The target was a C2 domain-containing protein from Streblomastix strix.

Target sequence: MSYAGQVYITVIKCSNVKNTDATGKADPYVKLTLGKTSKETKHQKNNLNPTYNEQFIFQYEPSSNTRVLTLELYDDDTLRKDTLIGTIQLAFEEYLNKKQKKVLPFSSAKGEHVGDGEFEILYDAPTAPKSSGKAAAPAPKGSGKAAPAPKKSGHK

Starting minibinder sequence: SQQELKQVEQQIKDEMQKLKEEIDSMENDSKAEQRRKFRKILRRLKRFFRRLIRKHPKYKRLYRRYYNLNKSKLKRRYRVMNQQ

Predicted complex (target, then binder):
Amino acid sequence: MSYAGQVYITVIKCSNVKNTDATGKADPYVKLTLGKTSKETKHQKNNLNPTYNEQFIFQYEPSSNTRVLTLELYDDDTLRKDTLIGTIQLAFEEYLNKKQKKVLPFSSAKGEHVGDGEFEILYDAPTAPKSSGKAAAPAPKGSGKAAPAPKKSGHK
Amino acid sequence: SQQELKQVEQQIKDEMQKLKEEIDSMENDSKAEQRRKFRKILRRLKRFFRRLIRKHPKYKRLYRRYYNLNKSKLKRRYRVMNQQ
């Protein structure tokens, strides 16, 4: 069950952006997508630790069935197509009426850690119940720790 | 020569950066003003590449590819800025 509202996200900065094959420095930007709506930060020139401090506001309607804000880190290049460095899939329901600052890892298509993003997120849904009357919103039981140790790492 | 190609490619990078900044600067303009300014940006892009190819014809097919690529990137940037 979800509530109509607005998703506020500030892209504060990115850190340690991977420059695996650049002949120069990366020109990174973050593309944010919720459903059919996309927005971008400004592009930082030659900076693997860019500071943006840009706020974006997305409308959320329950009928959209889109409960994930997709954050894509791109390298802007004038002489070739932009390169997707990595992605964050942000389930914004966790931030319901509770503004939080988070540092989240960007992952490449192969699952490699390729940088970090610092964000401030708020899912503002005025019709949702206030947290004070229900101190422990029943978290979906899928909010526990990552997959258990039976996932053999395959080191060696 | 490779030195000429490197110099031309740097000129392209510098011009594209200026055009991107111009798109960003109109974020708070009315939609009519944004449309007017963006049309001017596309004309400036076309004139820039036309002059560039005339002056440096050895790699004109490559420069034409750069033109098409960056035209598409500027159009996308304009659309993304304009989604509110």

Every structure described here, and every gain or loss in binding, was computed rather than measured.

The first variant was D14P+R77D. Benchmarked against the baseline (the best design so far, here the starting one), it ranked far lower for predicted binding. It yielded no reliable bound structure, so its contacts could not be read. The binder's D14, in helix 1, had made no lasting contact with the target, and R77, in helix 3, had only grazed the target's H43. Proline may have disrupted helix 1, and aspartate brought negative charge near the target's E40, but the two effects were not separated.

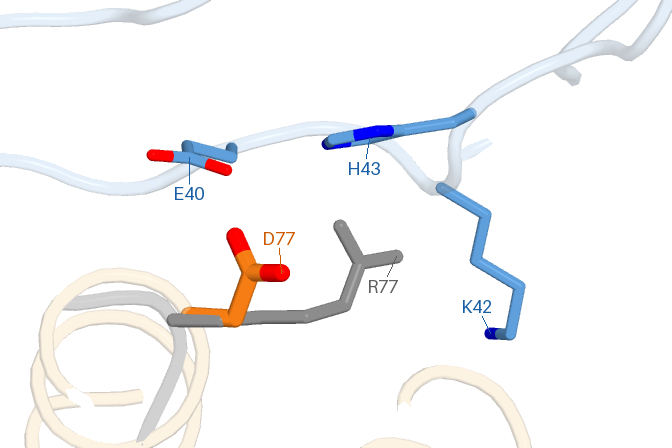
R77D, with the variant laid onto the earlier design's pose, showing the old side chain in gray, the new one in orange and the target's E40, K42 and H43 in blue. Here and below, any dashes link polar atoms that lie close in one sampled model; the text follows the consensus of the predictions, so the two can differ.

The L69I+R77F variant was expected to bind less tightly than the baseline. In helix 3, the binder's L69 had rested against L79, R80 and K81 in a target loop, whereas isoleucine reached only R80. F77 settled against the target's H43 more fully than arginine had. Isoleucine branches close to the backbone, and that shape may have covered the loop less well, although the phenylalanine could also have contributed to the decline.

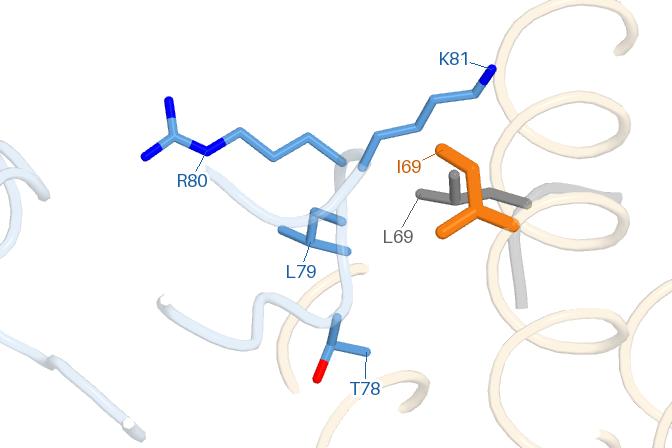
L69I beside the target's T78, L79, R80 and K81.

Per the model, binding after E9K+K13D moved sharply downward from the baseline. No dependable pose emerged. Both substitutions reversed a charge in helix 1, where the binder's E9 had lain against the target's L79, and K13 against T78 and L79. These were packing contacts, a reminder that charged residues can offer useful hydrocarbon surface. Aspartate has much less of it than lysine and is a poorer helix former, which may explain part of the loss.

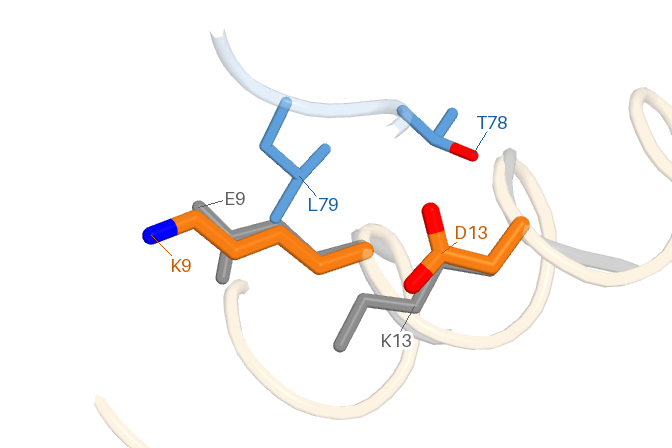
K13D and E9K near the target's T78 and L79, with the variant laid onto the earlier design's pose.

When it came to V80H, predicted binding got better. Near the end of helix 3, the binder's valine had touched only the target's E40. Histidine spread across the strand residues K31, S38, K39 and E40 and hydrogen-bonded to E40, and a backbone-to-backbone hydrogen bond with E40 also appeared. A larger ring with polar nitrogens probably suited this polar strand surface better than a small hydrocarbon did. V80H was carried forward in the new baseline.

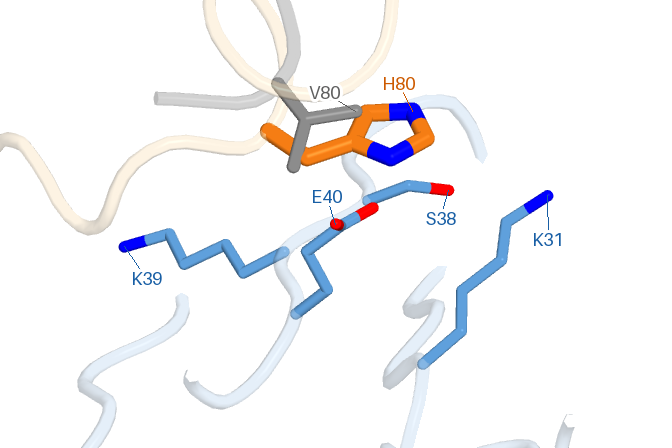
V80H with the target's K31, S38, K39 and E40.

Set against this baseline, the N70S variant ranked far lower for computed binding. The binder's N70, in helix 3, had both leaned on the target's T78 and hydrogen-bonded to its backbone. Serine made only glancing contact with T78, probably because its hydroxyl could not reach as far as the amide. A new contact between the binder's I12 and the target's L79 did not compensate.

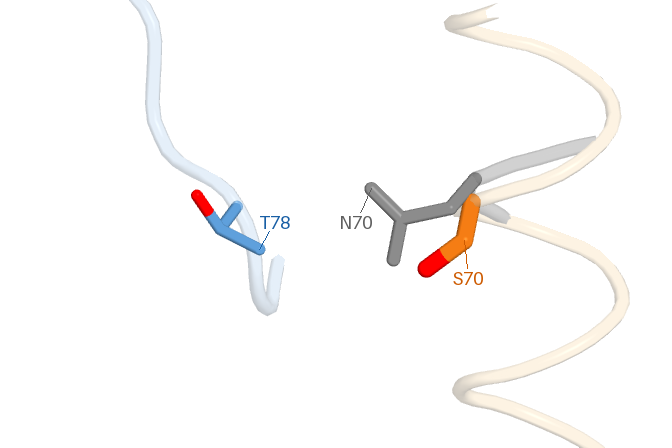
N70S next to the target's T78.

The K20R+N70G variant was predicted to hold the target less tightly than the baseline. In helix 1, the binder's K20 had formed a salt bridge with the target's D76, while arginine merely brushed D76 and T78. Glycine at 70 had no stable contact, and the binder's I12 again met the target's L79. Either lost interaction could have mattered. The contacts did not explain why this pair suffered less than N70S alone.

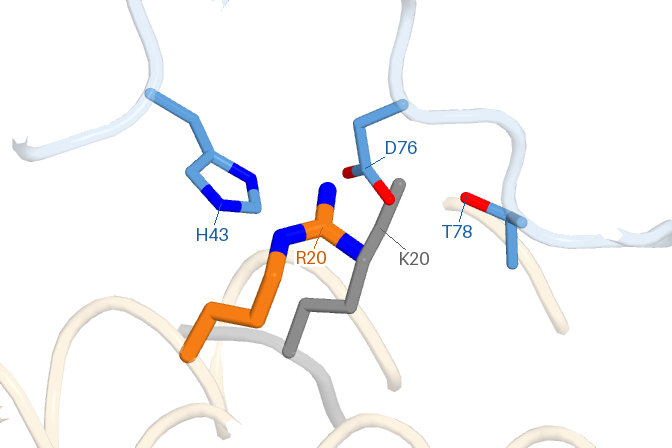
K20R among the target's H43, D76 and T78.

Modelled binding after Y66I+R79Y fell far below the baseline. Both positions lay in helix 3. The binder's I66 still touched the target's L79, as tyrosine had, and Y79 gave up only arginine's faint contact with the target's S38.

More changed elsewhere. The binder's D24 left the target's K42, L69 left L79, and R77 lost a hydrogen bond to H43. In exchange, the binder's I12 met the target's L79, K73 formed a salt bridge with D76, and H80 gained a hydrogen bond to the E40 backbone. This scatter suggested a less favorable seating of the binder, which could not be assigned to either substitution.

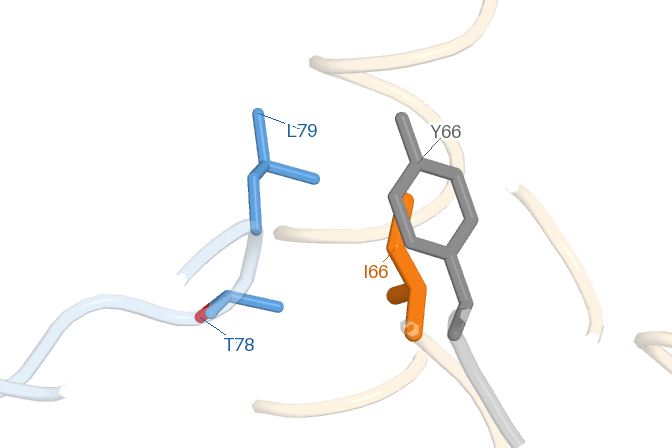
Y66I alongside the target's T78 and L79.

As for N70T, predicted binding got worse than the baseline's. Like serine, threonine barely reached the target's T78 and lost the hydrogen bond to its backbone, while the binder's I12 picked up the target's L79. The penalty was smaller than with serine, but a short hydroxyl side chain again appeared to be a poor replacement for the amide.

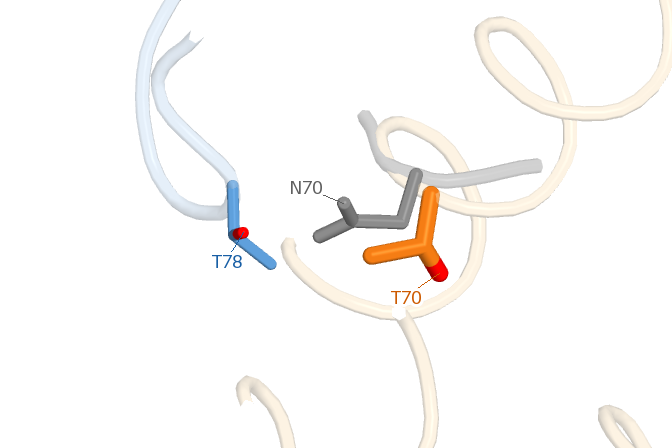
N70T and the target's T78.

Compared with the baseline, the N70L variant ranked lower for predicted binding. Leucine, close to asparagine in size, kept the packing against the target's T78 but could not hydrogen-bond to it. The binder's I12, K73 and Q83 gained contacts with the target's L79, D76 and K39, respectively, while its D24, R77 and H80 lost packing against K42, H43 and S38. Every replacement at position 70 had removed the bond to the T78 backbone, which suggested that filling the space was not enough.

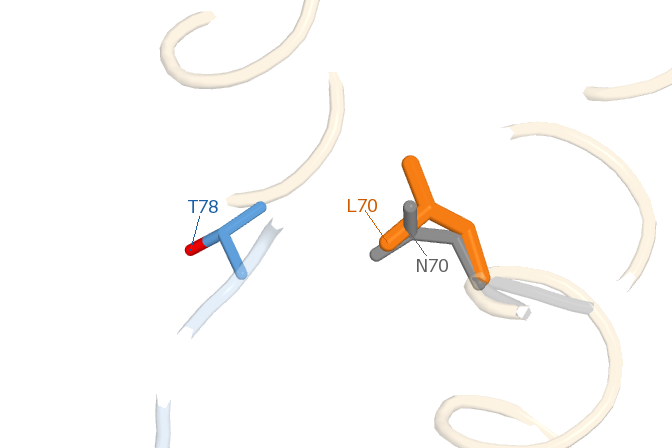
N70L by the target's T78, with the old binder laid onto the new pose.

The R76M variant was expected to bind much more weakly than the baseline. From helix 3, the binder's R76 had hydrogen-bonded to the target's Y29 and formed salt bridges with E40 and D82, linking the strands to the loop. Methionine kept no steady contact. It is long and flexible, but has neither the charge nor the hydrogen-bond donors that this acidic site appeared to need.

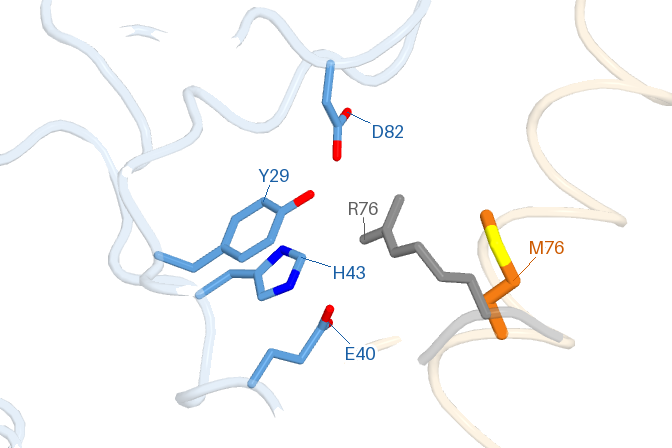
R76M facing the target's Y29, E40, H43 and D82.

In the model, binding after R76N moved downward relative to the baseline. Asparagine also lost the links to the target's Y29, E40 and D82 and formed nothing lasting in their place. Although polar, it is neutral and was probably too short for the site. Its smaller penalty relative to methionine was not evident from the contacts.

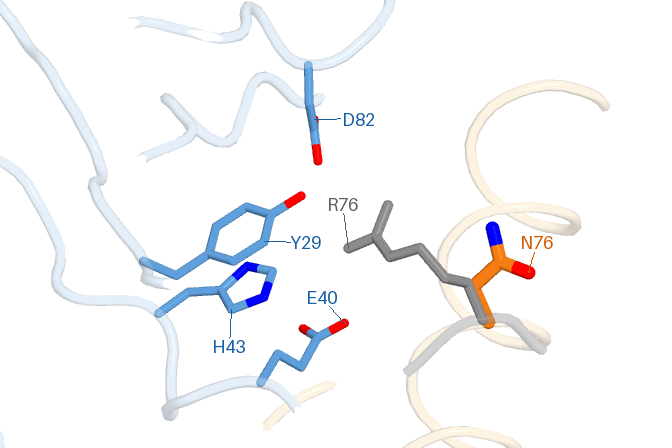
R76N facing the target's Y29, E40, H43 and D82.

With K20R+R76I, computed binding got much worse than the baseline's. This time the binder's R20 preserved the salt bridge with the target's D76, whereas I76 made no persistent contact. Given the single substitutions at 76, losing that arginine's interactions was the likelier cause, though a cost from K20R could not be excluded.

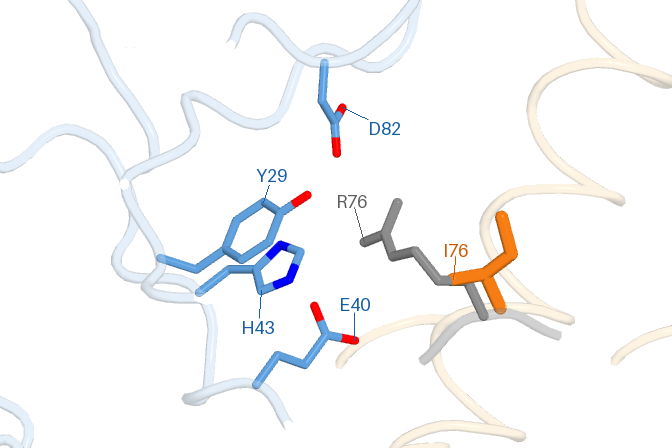
R76I with the target's Y29, E40, H43 and D82.

Benchmarked against the baseline, K20R+R76Q ranked far lower for predicted binding. The binder's R20 again paired with the target's D76. Q76 only skimmed the target's E40, and the binder's H80 lost its packing against the target's K39. Even a longer amide did not reproduce arginine's interactions, consistent with a need for both reach and positive charge at position 76.

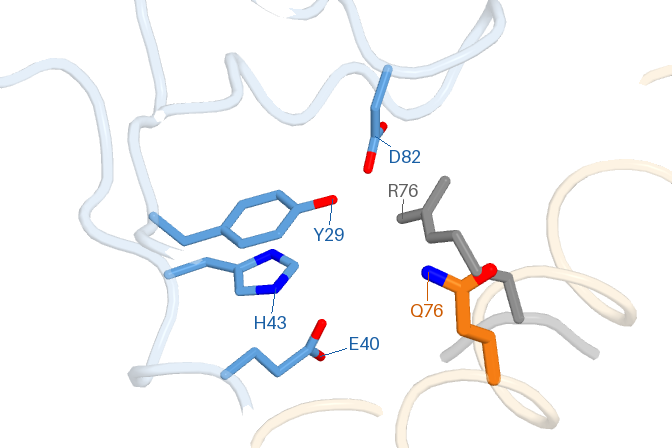
R76Q with the target's Y29, E40, H43 and D82.

The K73A+N82F variant was predicted to bind far less tightly than the baseline. Its bound structure was too uncertain to interpret. The binder's K73, in helix 3, had hydrogen-bonded to the backbone of the target's D77 and R80 and formed a salt bridge with D82, none of which an alanine side chain can do. At the end of that helix, the binder's N82 had been modelled hydrogen-bonding to the target's Q55 backbone and resting on F56. Losing the lysine's hold on the loop was a plausible cause, but it was not tested alone.

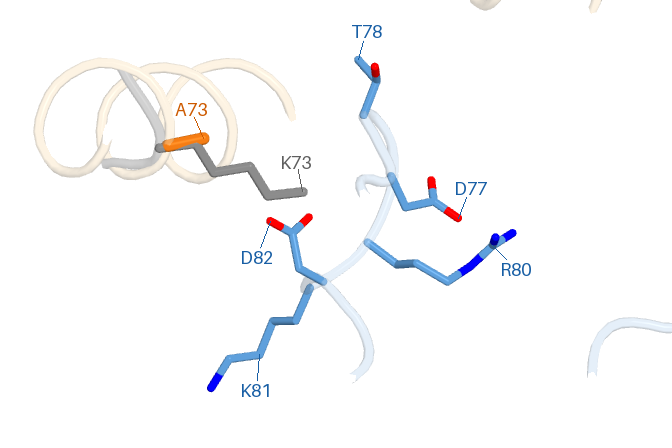
K73A near the target's D77, T78, R80, K81 and D82, with the variant laid onto the earlier design's pose.

Per the model, binding after M16S+N82T dropped steeply from the baseline. In helix 1, the binder's M16 had covered the target's T78, which the much smaller serine scarcely touched. T82 lost asparagine's contacts with the target's Q55 and F56. Reduced nonpolar cover on T78 may have been costly, but the change at 82 could have shared the responsibility.

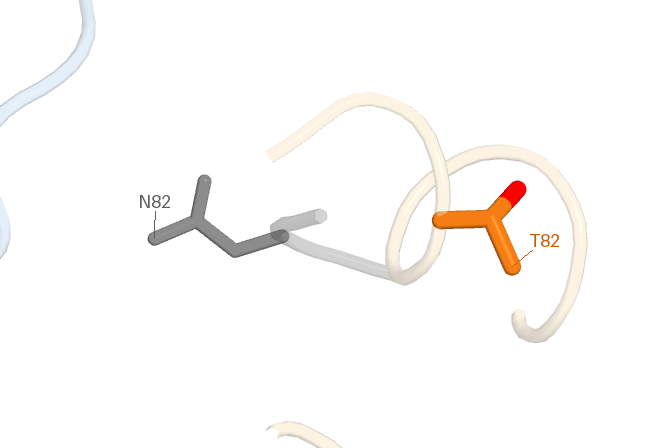
N82T, with the old binder laid onto the new pose and no target residue close enough to be drawn.

When it came to R77N, predicted binding got much worse. In this baseline, the binder's R77 had formed a salt bridge with the target's E40 and both packed against and hydrogen-bonded to H43. Asparagine kept only a light touch on H43. The binder's R76 also lost its hydrogen bond to the target's Y29, and H80 its packing against K39. New contacts from the binder's K73 to the target's D76, and from Q83 to K39, did not offset this. Position 77 appeared to benefit from a long, positively charged side chain.

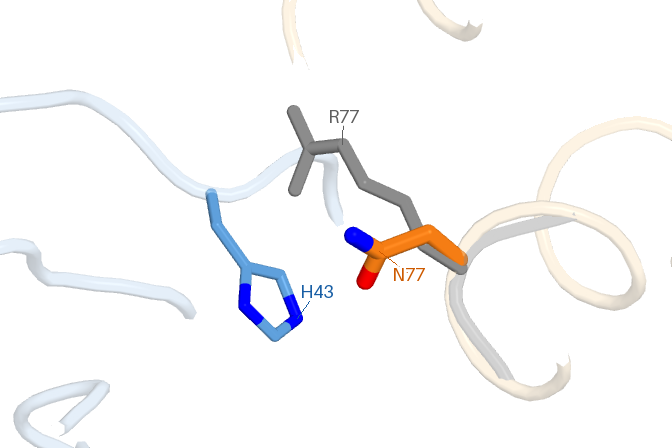
R77N beside the target's H43, with the old binder laid onto the new pose.

Set against the baseline, the D24Y+R77K variant ranked far higher for predicted binding. In helix 1, the binder's D24 had rested only on the target's K42. Tyrosine lay against both K42 and H43 and hydrogen-bonded to the backbone and side chain of H43. K77 gave up arginine's contacts with H43, but kept the salt bridge with the target's E40 and added another with D76. The binder's Q17 also gained a hydrogen bond to H43, and K20 packed against it.

The substitutions may have been complementary, with helix 1 taking over the target's H43 while the lysine engaged the acidic residues. Neither was tested alone, so the credit belonged to the pair. Both joined V80H in the new baseline.

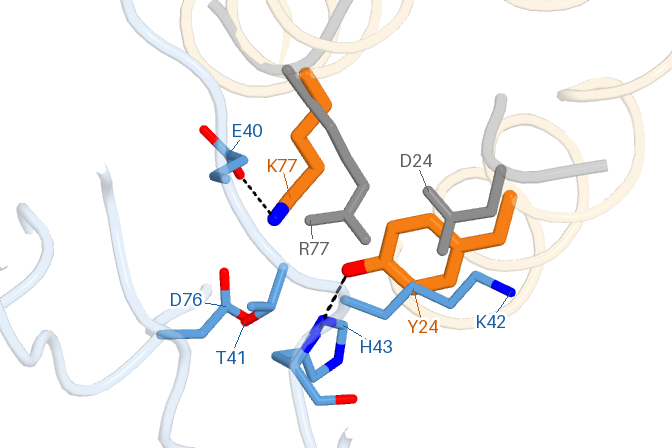
R77K and D24Y with the target's E40, T41, K42, H43 and D76.

The L69V+K77N variant was expected to bind far less tightly than this baseline. Like isoleucine earlier, valine at 69 kept contact with the target's R80 but lost L79 and K81. N77 lost the salt bridges with the target's E40 and D76 and only grazed E40 and H43. The binder's Q17 and Y24 lost hydrogen bonds to H43, and Y24 also lost its packing there, while K73 gained a salt bridge with the target's D76. The result echoed R77N, although reduced cover on the loop may have added to it.

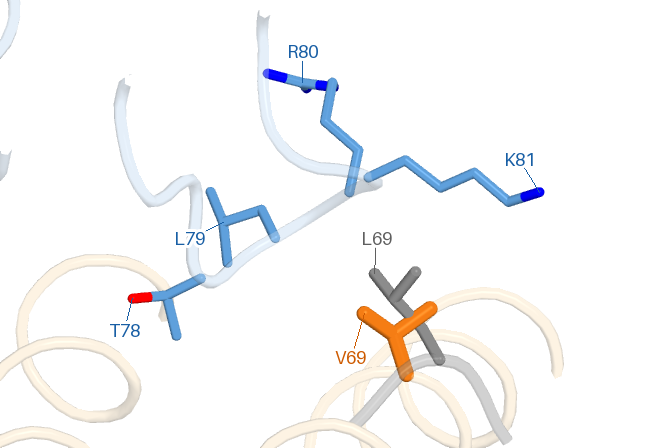
L69V beside the target's T78, L79, R80 and K81.

The best design overall therefore carried D24Y+R77K+V80H. It ranked far above the starting design for predicted binding, and its interface was modelled with confidence.

Final sequence: SQQELKQVEQQIKDEMQKLKEEIYSMENDSKAEQRRKFRKILRRLKRFFRRLIRKHPKYKRLYRRYYNLNKSKLKRKYRHMNQQ

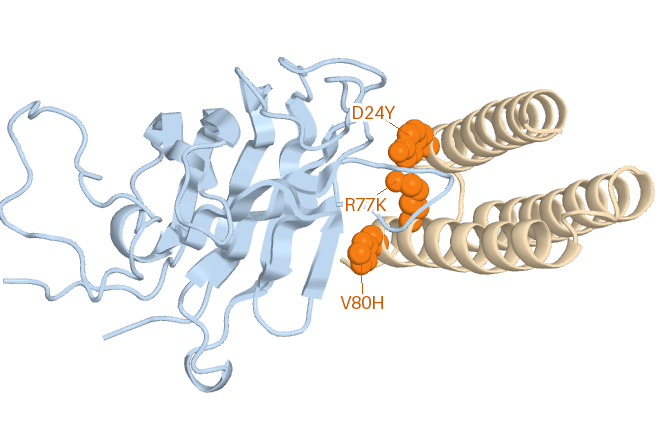
The whole final complex, with the target in pale blue, the binder in pale orange and the side chains that differ from the start as orange spheres.

Overall, the predictions favored a binder that supplied long, positively charged side chains to the target's acidic residues. The binder's R76 engaged the target's E40, D82 and Y29, K77 bridged E40 and D76, K73 held D82 and the loop backbone, and K20 paired with D76. They also favored an asparagine at binder position 70, bonded to the target's T78 backbone. Around it, the binder's E9, K13, M16, Y66 and L69 covered the target's T78 and L79, although the evidence for those positions came only from combined substitutions.

The predicted gains came with polar aromatic residues able both to pack and to hydrogen-bond: the binder's H80 on the target's S38 to E40 strand, and Y24, introduced together with K77, on K42 and H43. In the final model, the binder's Q17 on the target's H43, E27 on K42, and Q83 on T37 and S38 rounded out the interface. The predictions argued most directly against neutral residues at binder position 76, a short neutral one at 77, and replacements at 70 that lost the backbone hydrogen bond. More tentatively, they disfavored isoleucine or valine at 69, small side chains at 16 and 73, replacing N82, charge reversals at 9, 13 and 77, and proline within helix 1.